# A nanobody against the ferric uptake regulation protein

An arginine on a helix near the N terminus stood out in this site on the bacterial ferric uptake regulation protein: it formed a salt bridge with the starting nanobody, in an interface otherwise rich in leucine, alanine and proline. Every structure and binding effect described here was predicted by computation, not measured.

Target sequence: MKRRLSEKNAAARLIRAGLDATSHRVRVLMAAANTESPRSAPEILTAVGGSGEINRVTVYRILDLLVERRILNRLDLGEKSQRFCLRDQESTPEHAHLHCIHCDRYLCLAALPVDRAALDGLDLAVKHVDIRLEGVCPECRPEK

Starting nanobody (VHH, 112 residues): EVQLVESGGGLVQAGGSLRLSCVASGITKLSGFMAWYRQPPGNERDWVATILGSKTYYADSVKGRFTVSRDNAKNTLYLQMNSLEPEDTATYYCWDTLRQIWGQGTLVTVSS

Predicted starting complex, target first:
Amino acid sequence: MKRRLSEKNAAARLIRAGLDATSHRVRVLMAAANTESPRSAPEILTAVGGSGEINRVTVYRILDLLVERRILNRLDLGEKSQRFCLRDQESTPEHAHLHCIHCDRYLCLAALPVDRAALDGLDLAVKHVDIRLEGVCPECRPEK
Amino acid sequence: EVQLVESGGGLVQAGGSLRLSCVASGITKLSGFMAWYRQPPGNERDWVATILGSKTYYADSVKGRFTVSRDNAKNTLYLQMNSLEPEDTATYYCWDTLRQIWGQGTLVTVSS
């Protein structure tokens, strides 16, 4: 079952972040959020296709804005195009992504807790935590 | 085919308790990384609790009232909900993080 973000909830996210909830921003946000796995910018561009055409430059600009405002996570995957997924609502749990080195899939490991007490010991003002895992997904592992 | 099926939802008065169950079928053992989420009517799905191995973690809004546990022999994840409030009204979903599988959901309605 896909995670679902309605137009109303997408607009609420934008407004909470201090942004106007324009049709283009709502559609790009929904295309990035309503998926089983993180989407690349080209995949998002394809998903927003339809009667209200949004050009490529506008989609990329909106994606940058949504990352800047902490609505989306951007996954920097080296040589591959960046992928995007919806941030969980404020603070906890942190979001982790597994890249399967066998099938090349990206799994969203939502609800991964981070030990905040350990981070407080660093005496830093930690703004957010991104967790990237590289390994073998359950489908590619032999059943044990 | 792997499936998660939640049960135990229903109507309960404020201050009451419910125990939700999530039974995994089509697999031989429950994932070590599972969570409960809830979706209030008209709102986004919110995180409630996580179980990771032997450790449990809770959203601030439910700490002290909700307890997640598992029974590996029955392939079942539980959510014990005590001191329920009307704000706890939602469809509750079980999430297998490693397999990326949601259950179908069970509705909990808390009346004042």

Residues are numbered sequentially along each chain, not by an antibody scheme.

The site included a target strand, Leu107 to Ala110, and the loop after it, Ala111 to Pro113. At the start, the binder's CDR3 lay against the strand, while CDR1 and CDR2 met the loop. In the binder's framework, Glu44 paired with the arginine, target Arg13, Asp46 hydrogen-bonded to target Gln89, and Trp47 rested on target Thr92, Pro93 and Ala111. A script chose the edits, all in the binder, and each variant was built on and compared with the current lead, the best design up to that point.

## CDR1 and CDR3 around the target strand

Gln100Tyr, in CDR3, left the modelled interface about level with the starting design. The glutamine had lain against target Leu107 and hydrogen-bonded to the backbone of Cys108. The tyrosine touched target Glu36 and Cys108 but lacked that bond. Elsewhere, binder Ala59 and Ser61 reached target Glu90, and binder Leu98 met target Leu109. The added contact may only have offset what was lost, and the edit was not kept.

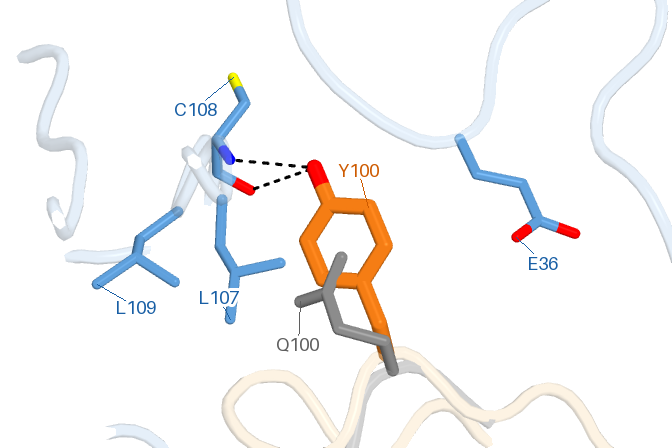
Gln100Tyr, with the old side chain in gray, the new one in orange, and target Glu36, Leu107, Cys108 and Leu109 in blue. Only one of the repeated predictions is pictured each time, with dashes for its possible hydrogen bonds; the text counts only contacts that most of the models share.

With Phe33Tyr in CDR1 and Gln100Trp in CDR3, the modelled interface held steady. Binder Phe33 had covered target Ala111 and Leu112. The tyrosine, the same ring with a hydroxyl added, met Leu109, Ala110 and Leu112 and hydrogen-bonded to the Ala110 backbone. The tryptophan spread over target Glu36, Leu107 and Cys108 without the glutamine's bond. A backbone bond gained at one end of the strand plausibly balanced the loss further along, and the starting design stayed the current lead.

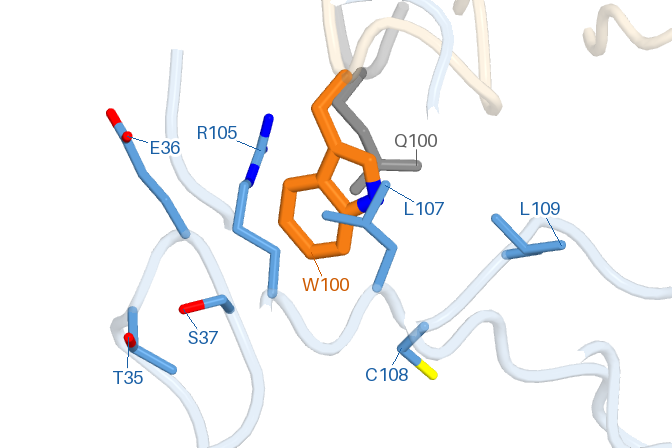
Gln100Trp among target residues including Glu36, Arg105, Leu107 and Cys108.

Phe33Gly removed the CDR1 side chain altogether, and the modelled interface scarcely changed. The glycine made no lasting contact in place of the ring's with target Ala111 and Leu112, and binder Thr97 came away from target Leu109. However, binder Thr50 and Leu52 settled onto target Pro113 and Leu112, respectively, so CDR2 may have compensated. The edit was dropped.

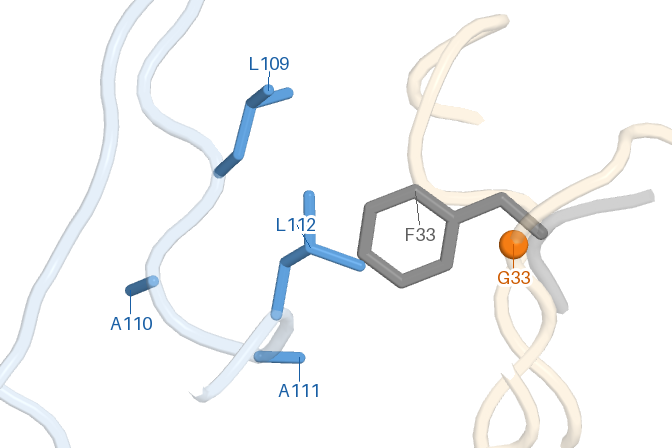
Phe33Gly beside target Leu109, Ala110, Ala111 and Leu112.

The CDR3 edit Leu98Tyr made no appreciable difference to the modelled interface. The leucine had only grazed target Leu107, Leu109 and Pro138, whereas the tyrosine sat against Pro138, in a helix. Aromatic rings often pack well on proline, but this contact brought no predicted advantage, and the leucine stayed.

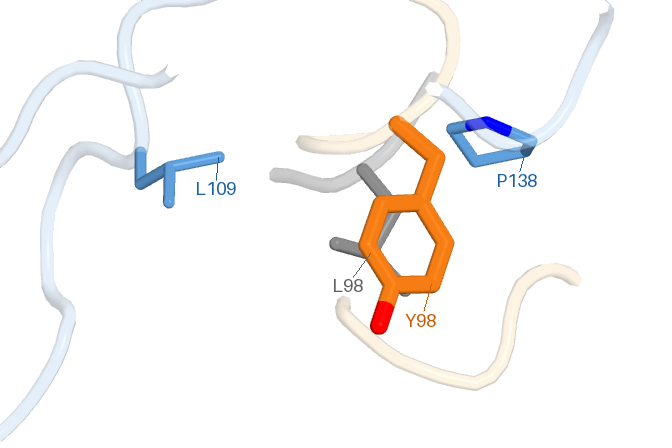
Leu98Tyr near target Leu109 and Pro138.

Pairing Met34Asn in CDR1 with Thr56Pro in CDR2 left the modelled interface much as it was. Neither position was in sustained contact with the target before or after, which probably explains why such different side chains mattered so little. Neither was retained.

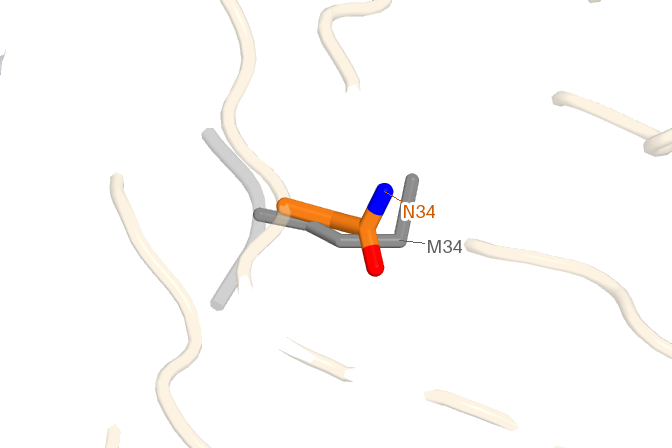
Met34Asn, with no target residue close enough to be drawn.

## CDR2, CDR3 and the rim at target Pro138

A variant carrying Leu52Trp in CDR2 and Thr97Val in CDR3 gave a modelled interface on a par with the current lead. Binder Leu52 had rested on target Pro113, and the larger tryptophan lay on Leu112 instead. The valine kept the threonine's contact with target Leu109, while binder Trp95 gained one with Ala110. The edits' separate effects could not be told apart, and the pair was set aside.

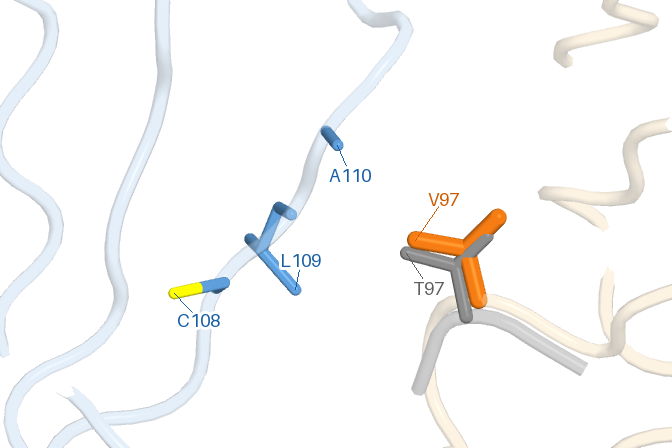
Thr97Val beside target Cys108, Leu109 and Ala110.

With Leu98Arg in CDR3, the modelled interface deteriorated. The leucine had lightly brushed target Leu107, Leu109 and Pro138, but the arginine could not be placed reliably, so contacts do not explain the result. One possibility is that a positive charge was poorly suited to a nonpolar rim with target Arg141 nearby. The edit was discarded.

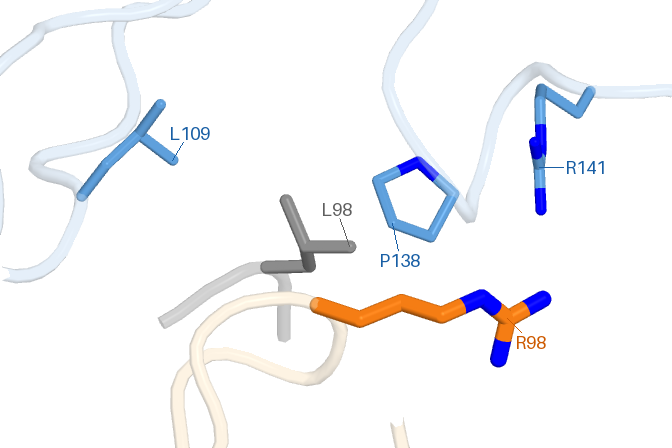
Leu98Arg with target Leu109, Pro138 and Arg141.

Thr50Val, in CDR2, neither improved nor worsened the modelled interface to any real degree. The threonine had skimmed target Ala111; the valine, with a methyl in place of the hydroxyl, lay against Ala110, as did binder Phe33. Meanwhile, binder Asp46 shifted its hydrogen bond to the backbone of target Gln89 and came close to the like-charged Asp88. Repulsion there may have cancelled the extra packing, and the threonine stayed.

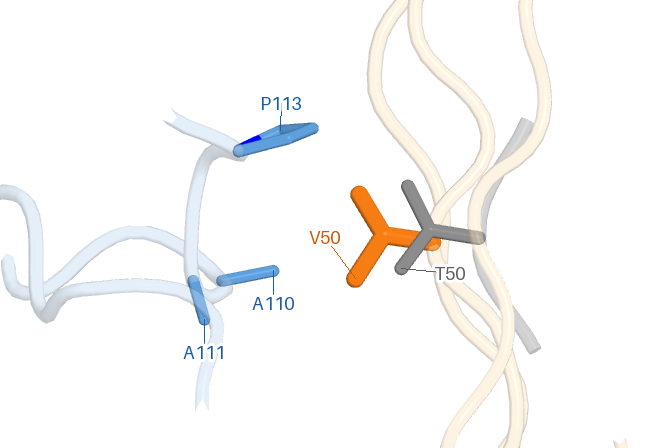
Thr50Val near target Ala110, Ala111 and Pro113.

After Thr28Asn in CDR1 and Leu98Pro in CDR3, the modelled interface was essentially unchanged. Binder position 28 had no persistent target contact with either residue, and the proline kept only a glancing touch on target Pro138. This suggested that the leucine side chain contributed little in the starting design. Neither edit went forward.

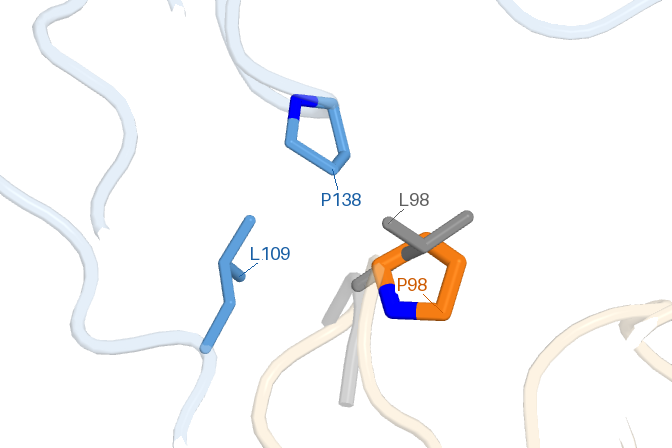
Leu98Pro near target Leu109 and Pro138.

## The target loop and the adjoining strand

The CDR2 edits Leu52Asn and Tyr57Phe together had little effect on the modelled interface. The polar asparagine gave up the leucine's contact with target Pro113 and only just reached Leu112. The phenylalanine stayed on Pro113 as the tyrosine had, so that contact apparently needed no hydroxyl. Binder Ala59 and Ser61 engaged target Glu90, while binder Trp47 left target Pro93. The current lead did not change.

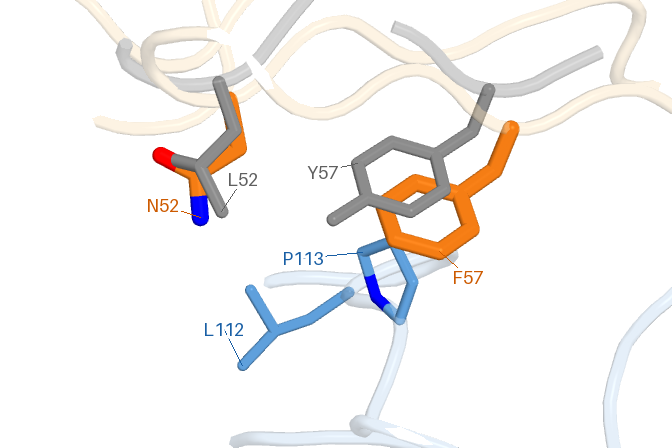
Tyr57Phe and Leu52Asn beside target Leu112 and Pro113.

Leu52Tyr in CDR2, combined with Leu98Met in CDR3, kept the modelled interface at about the same level. The tyrosine took over the leucine's place on target Pro113, and the methionine made only faint contact with target Pro138. Binder Ala59 gained target Glu90, and binder Trp47 lost target Pro93. Both new side chains seemed largely to repeat the old roles, and neither was kept.

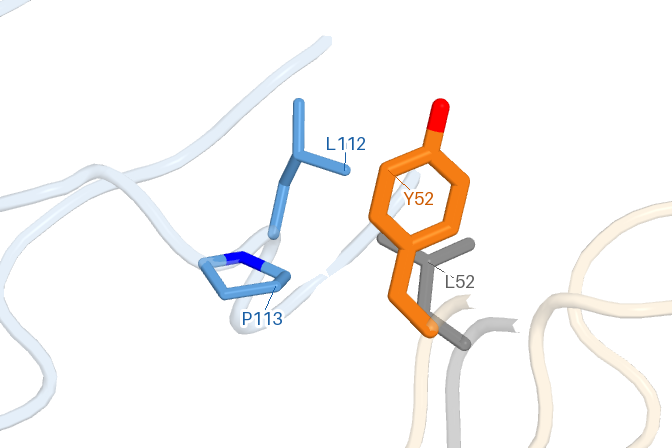
Leu52Tyr beside target Leu112 and Pro113.

When CDR3 received Trp95Tyr and Thr97Tyr, the modelled interface showed no clear change. Binder position 95 had no stable target contact either way, while Tyr97 extended the threonine's contact from target Leu109 to Ala110 as well. Binder Trp47 and Ala59 picked up target Asp88 and Glu90, respectively, but binder Asp46 also drew near Glu90. Those like charges may have offset the gains, and the variant was not adopted.

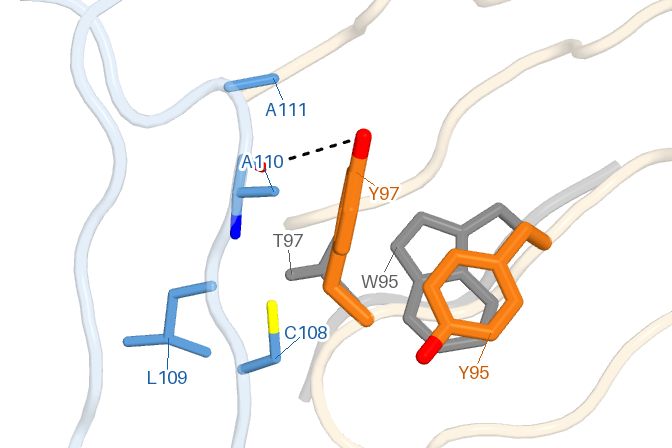
Thr97Tyr and Trp95Tyr with target Cys108, Leu109, Ala110 and Ala111.

Lys29Tyr in CDR1 and Leu52Ile in CDR2 produced a modelled interface comparable to the current lead's. Neither residue at binder position 29 held on to the target. The isoleucine, branched closer to the backbone than leucine, traded contact with target Pro113 for a light touch on Leu112, and binder Tyr93 met target Met1. Position 52 again appeared tolerant, and the starting design remained the current lead.

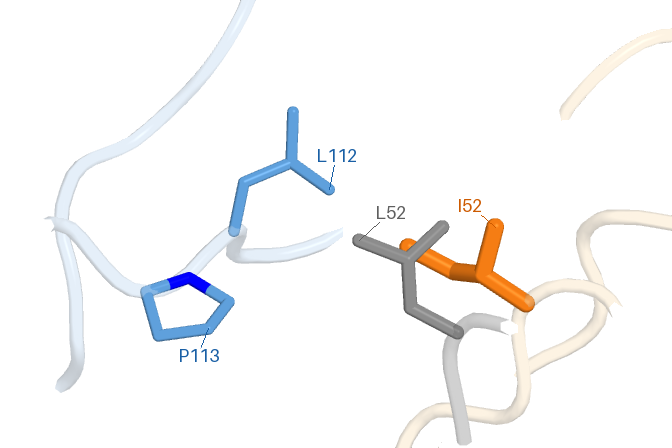
Leu52Ile near target Leu112 and Pro113.

## The target strand and its flanks

With Phe33Tyr in CDR1 and Gln100Tyr in CDR3, the modelled interface improved, and this variant became the current lead. Where Phe33 had covered target Ala111 and Leu112, binder Tyr33 lay on Leu109, Ala110 and Leu112 and hydrogen-bonded to the Ala110 backbone. Binder Tyr100 preserved the glutamine's contact with target Leu107 and its bond to the Cys108 backbone, adding packing against Glu36 and Cys108. Binder Trp95 and Thr97 also gained contact with the strand, although binder Asp46 lost its bond to target Gln89.

Gln100Tyr alone had been neutral, as had Phe33Tyr alongside Gln100Trp, and both of those variants lacked the Cys108 bond. The gain therefore seemed to belong to the combination, perhaps because it held the target backbone at Cys108 and Ala110 together.

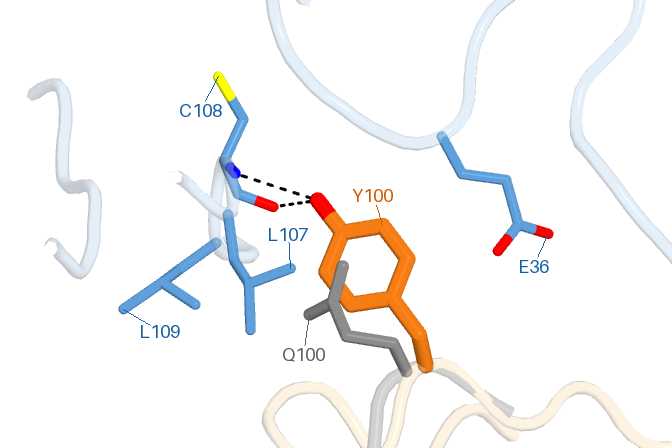
Gln100Tyr with target Glu36, Leu107, Cys108 and Leu109.

Adding Leu52Phe in CDR2 and Arg99Asn in CDR3 improved the modelled interface, and both edits were carried forward. In the current lead, binder Leu52 had rested on target Leu112, and the phenylalanine did likewise. Binder Arg99 had lain against target Pro138, whereas the asparagine hydrogen-bonded to target Arg141. Binder Tyr33 also reached target Ala96 and Leu133, and binder Tyr100 reached Leu109, while binder Leu98 lost its packing on Leu109 and Pro138. A neutral amide is plausibly a better neighbor for Arg141 than another positive charge, but neither edit was tested alone, so the credit could not be divided.

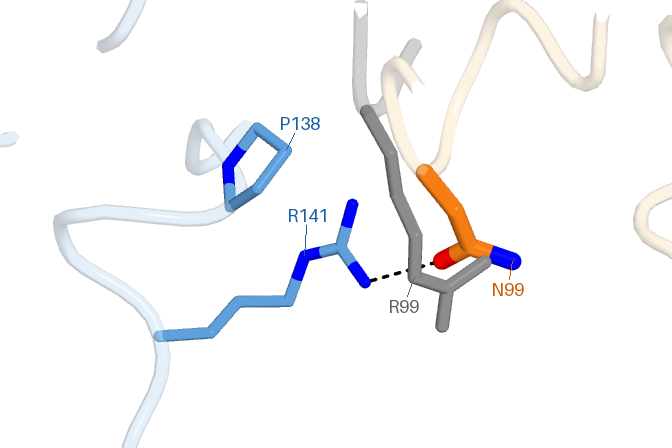
Arg99Asn near target Pro138 and Arg141.

Thr97Val, made by itself in CDR3, improved the modelled interface and was kept. The valine touched target Leu109 and Ala110 just as the threonine had. Elsewhere, binder Tyr93 gained target Met1, binder Tyr33 lost target Ala96 and Leu112, and binder Tyr37 lost a hydrogen bond to target Asp88, so the contacts alone do not account for the gain. Valine resembles threonine in shape but has no hydroxyl to bury, which may have suited this nonpolar patch. The same edit had brought no gain alongside Leu52Trp in the starting design, so its benefit may have depended on the edits since adopted, or been masked by the tryptophan.

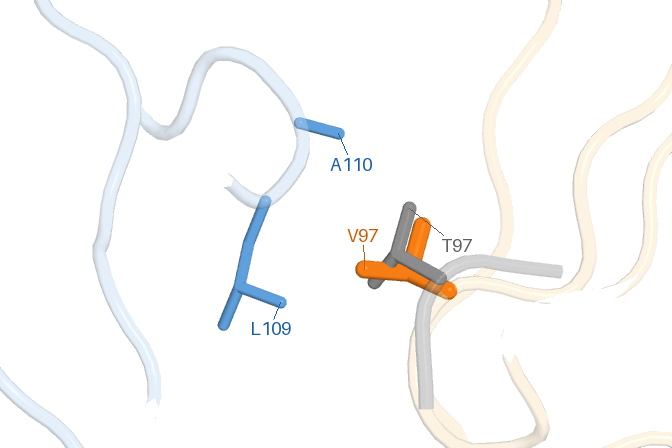
Thr97Val beside target Leu109 and Ala110.

## The interface as a whole

The best design carried Phe33Tyr, Leu52Phe, Thr97Val, Arg99Asn and Gln100Tyr. Its modelled interface was greatly improved over the start and was predicted with confidence.

Final sequence: EVQLVESGGGLVQAGGSLRLSCVASGITKLSGYMAWYRQPPGNERDWVATIFGSKTYYADSVKGRFTVSRDNAKNTLYLQMNSLEPEDTATYYCWDVLNYIWGQGTLVTVSS

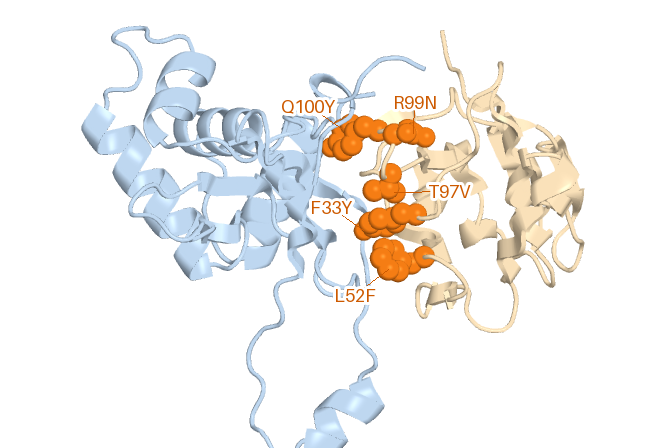
The whole final complex, with the target in pale blue, the binder in pale orange, and the side chains that differ from the start as orange spheres.

The predictions favored a binder that covered the nonpolar side chains of the target strand while hydrogen-bonding to its backbone. Tyrosines at binder positions 33 and 100 did this as a pair, bonding to target Ala110 and Cys108, with a small nonpolar valine at 97 and Trp95 over Leu109 and Ala110. On the flanks, the favored combination was a neutral polar residue at binder position 99, facing target Arg141, and phenylalanine at 52 on target Leu112, though 52 tolerated varied side chains. Either tyrosine or phenylalanine at binder position 57 covered target Pro113.

The framework supplied further contacts that no edit tested: acidic Glu44 at target Arg13, Asp46 at Gln89, aromatic Tyr37 and Trp47 around Ala111, and Arg45, Tyr93 and Trp102 around Met1.

The predictions argued against arginine at binder position 98. They gave no reward for editing positions away from the target, or for a larger ring at 100 when it cost the bond to the Cys108 backbone. What they favored was packing on the strand with its backbone hydrogen bonds in place.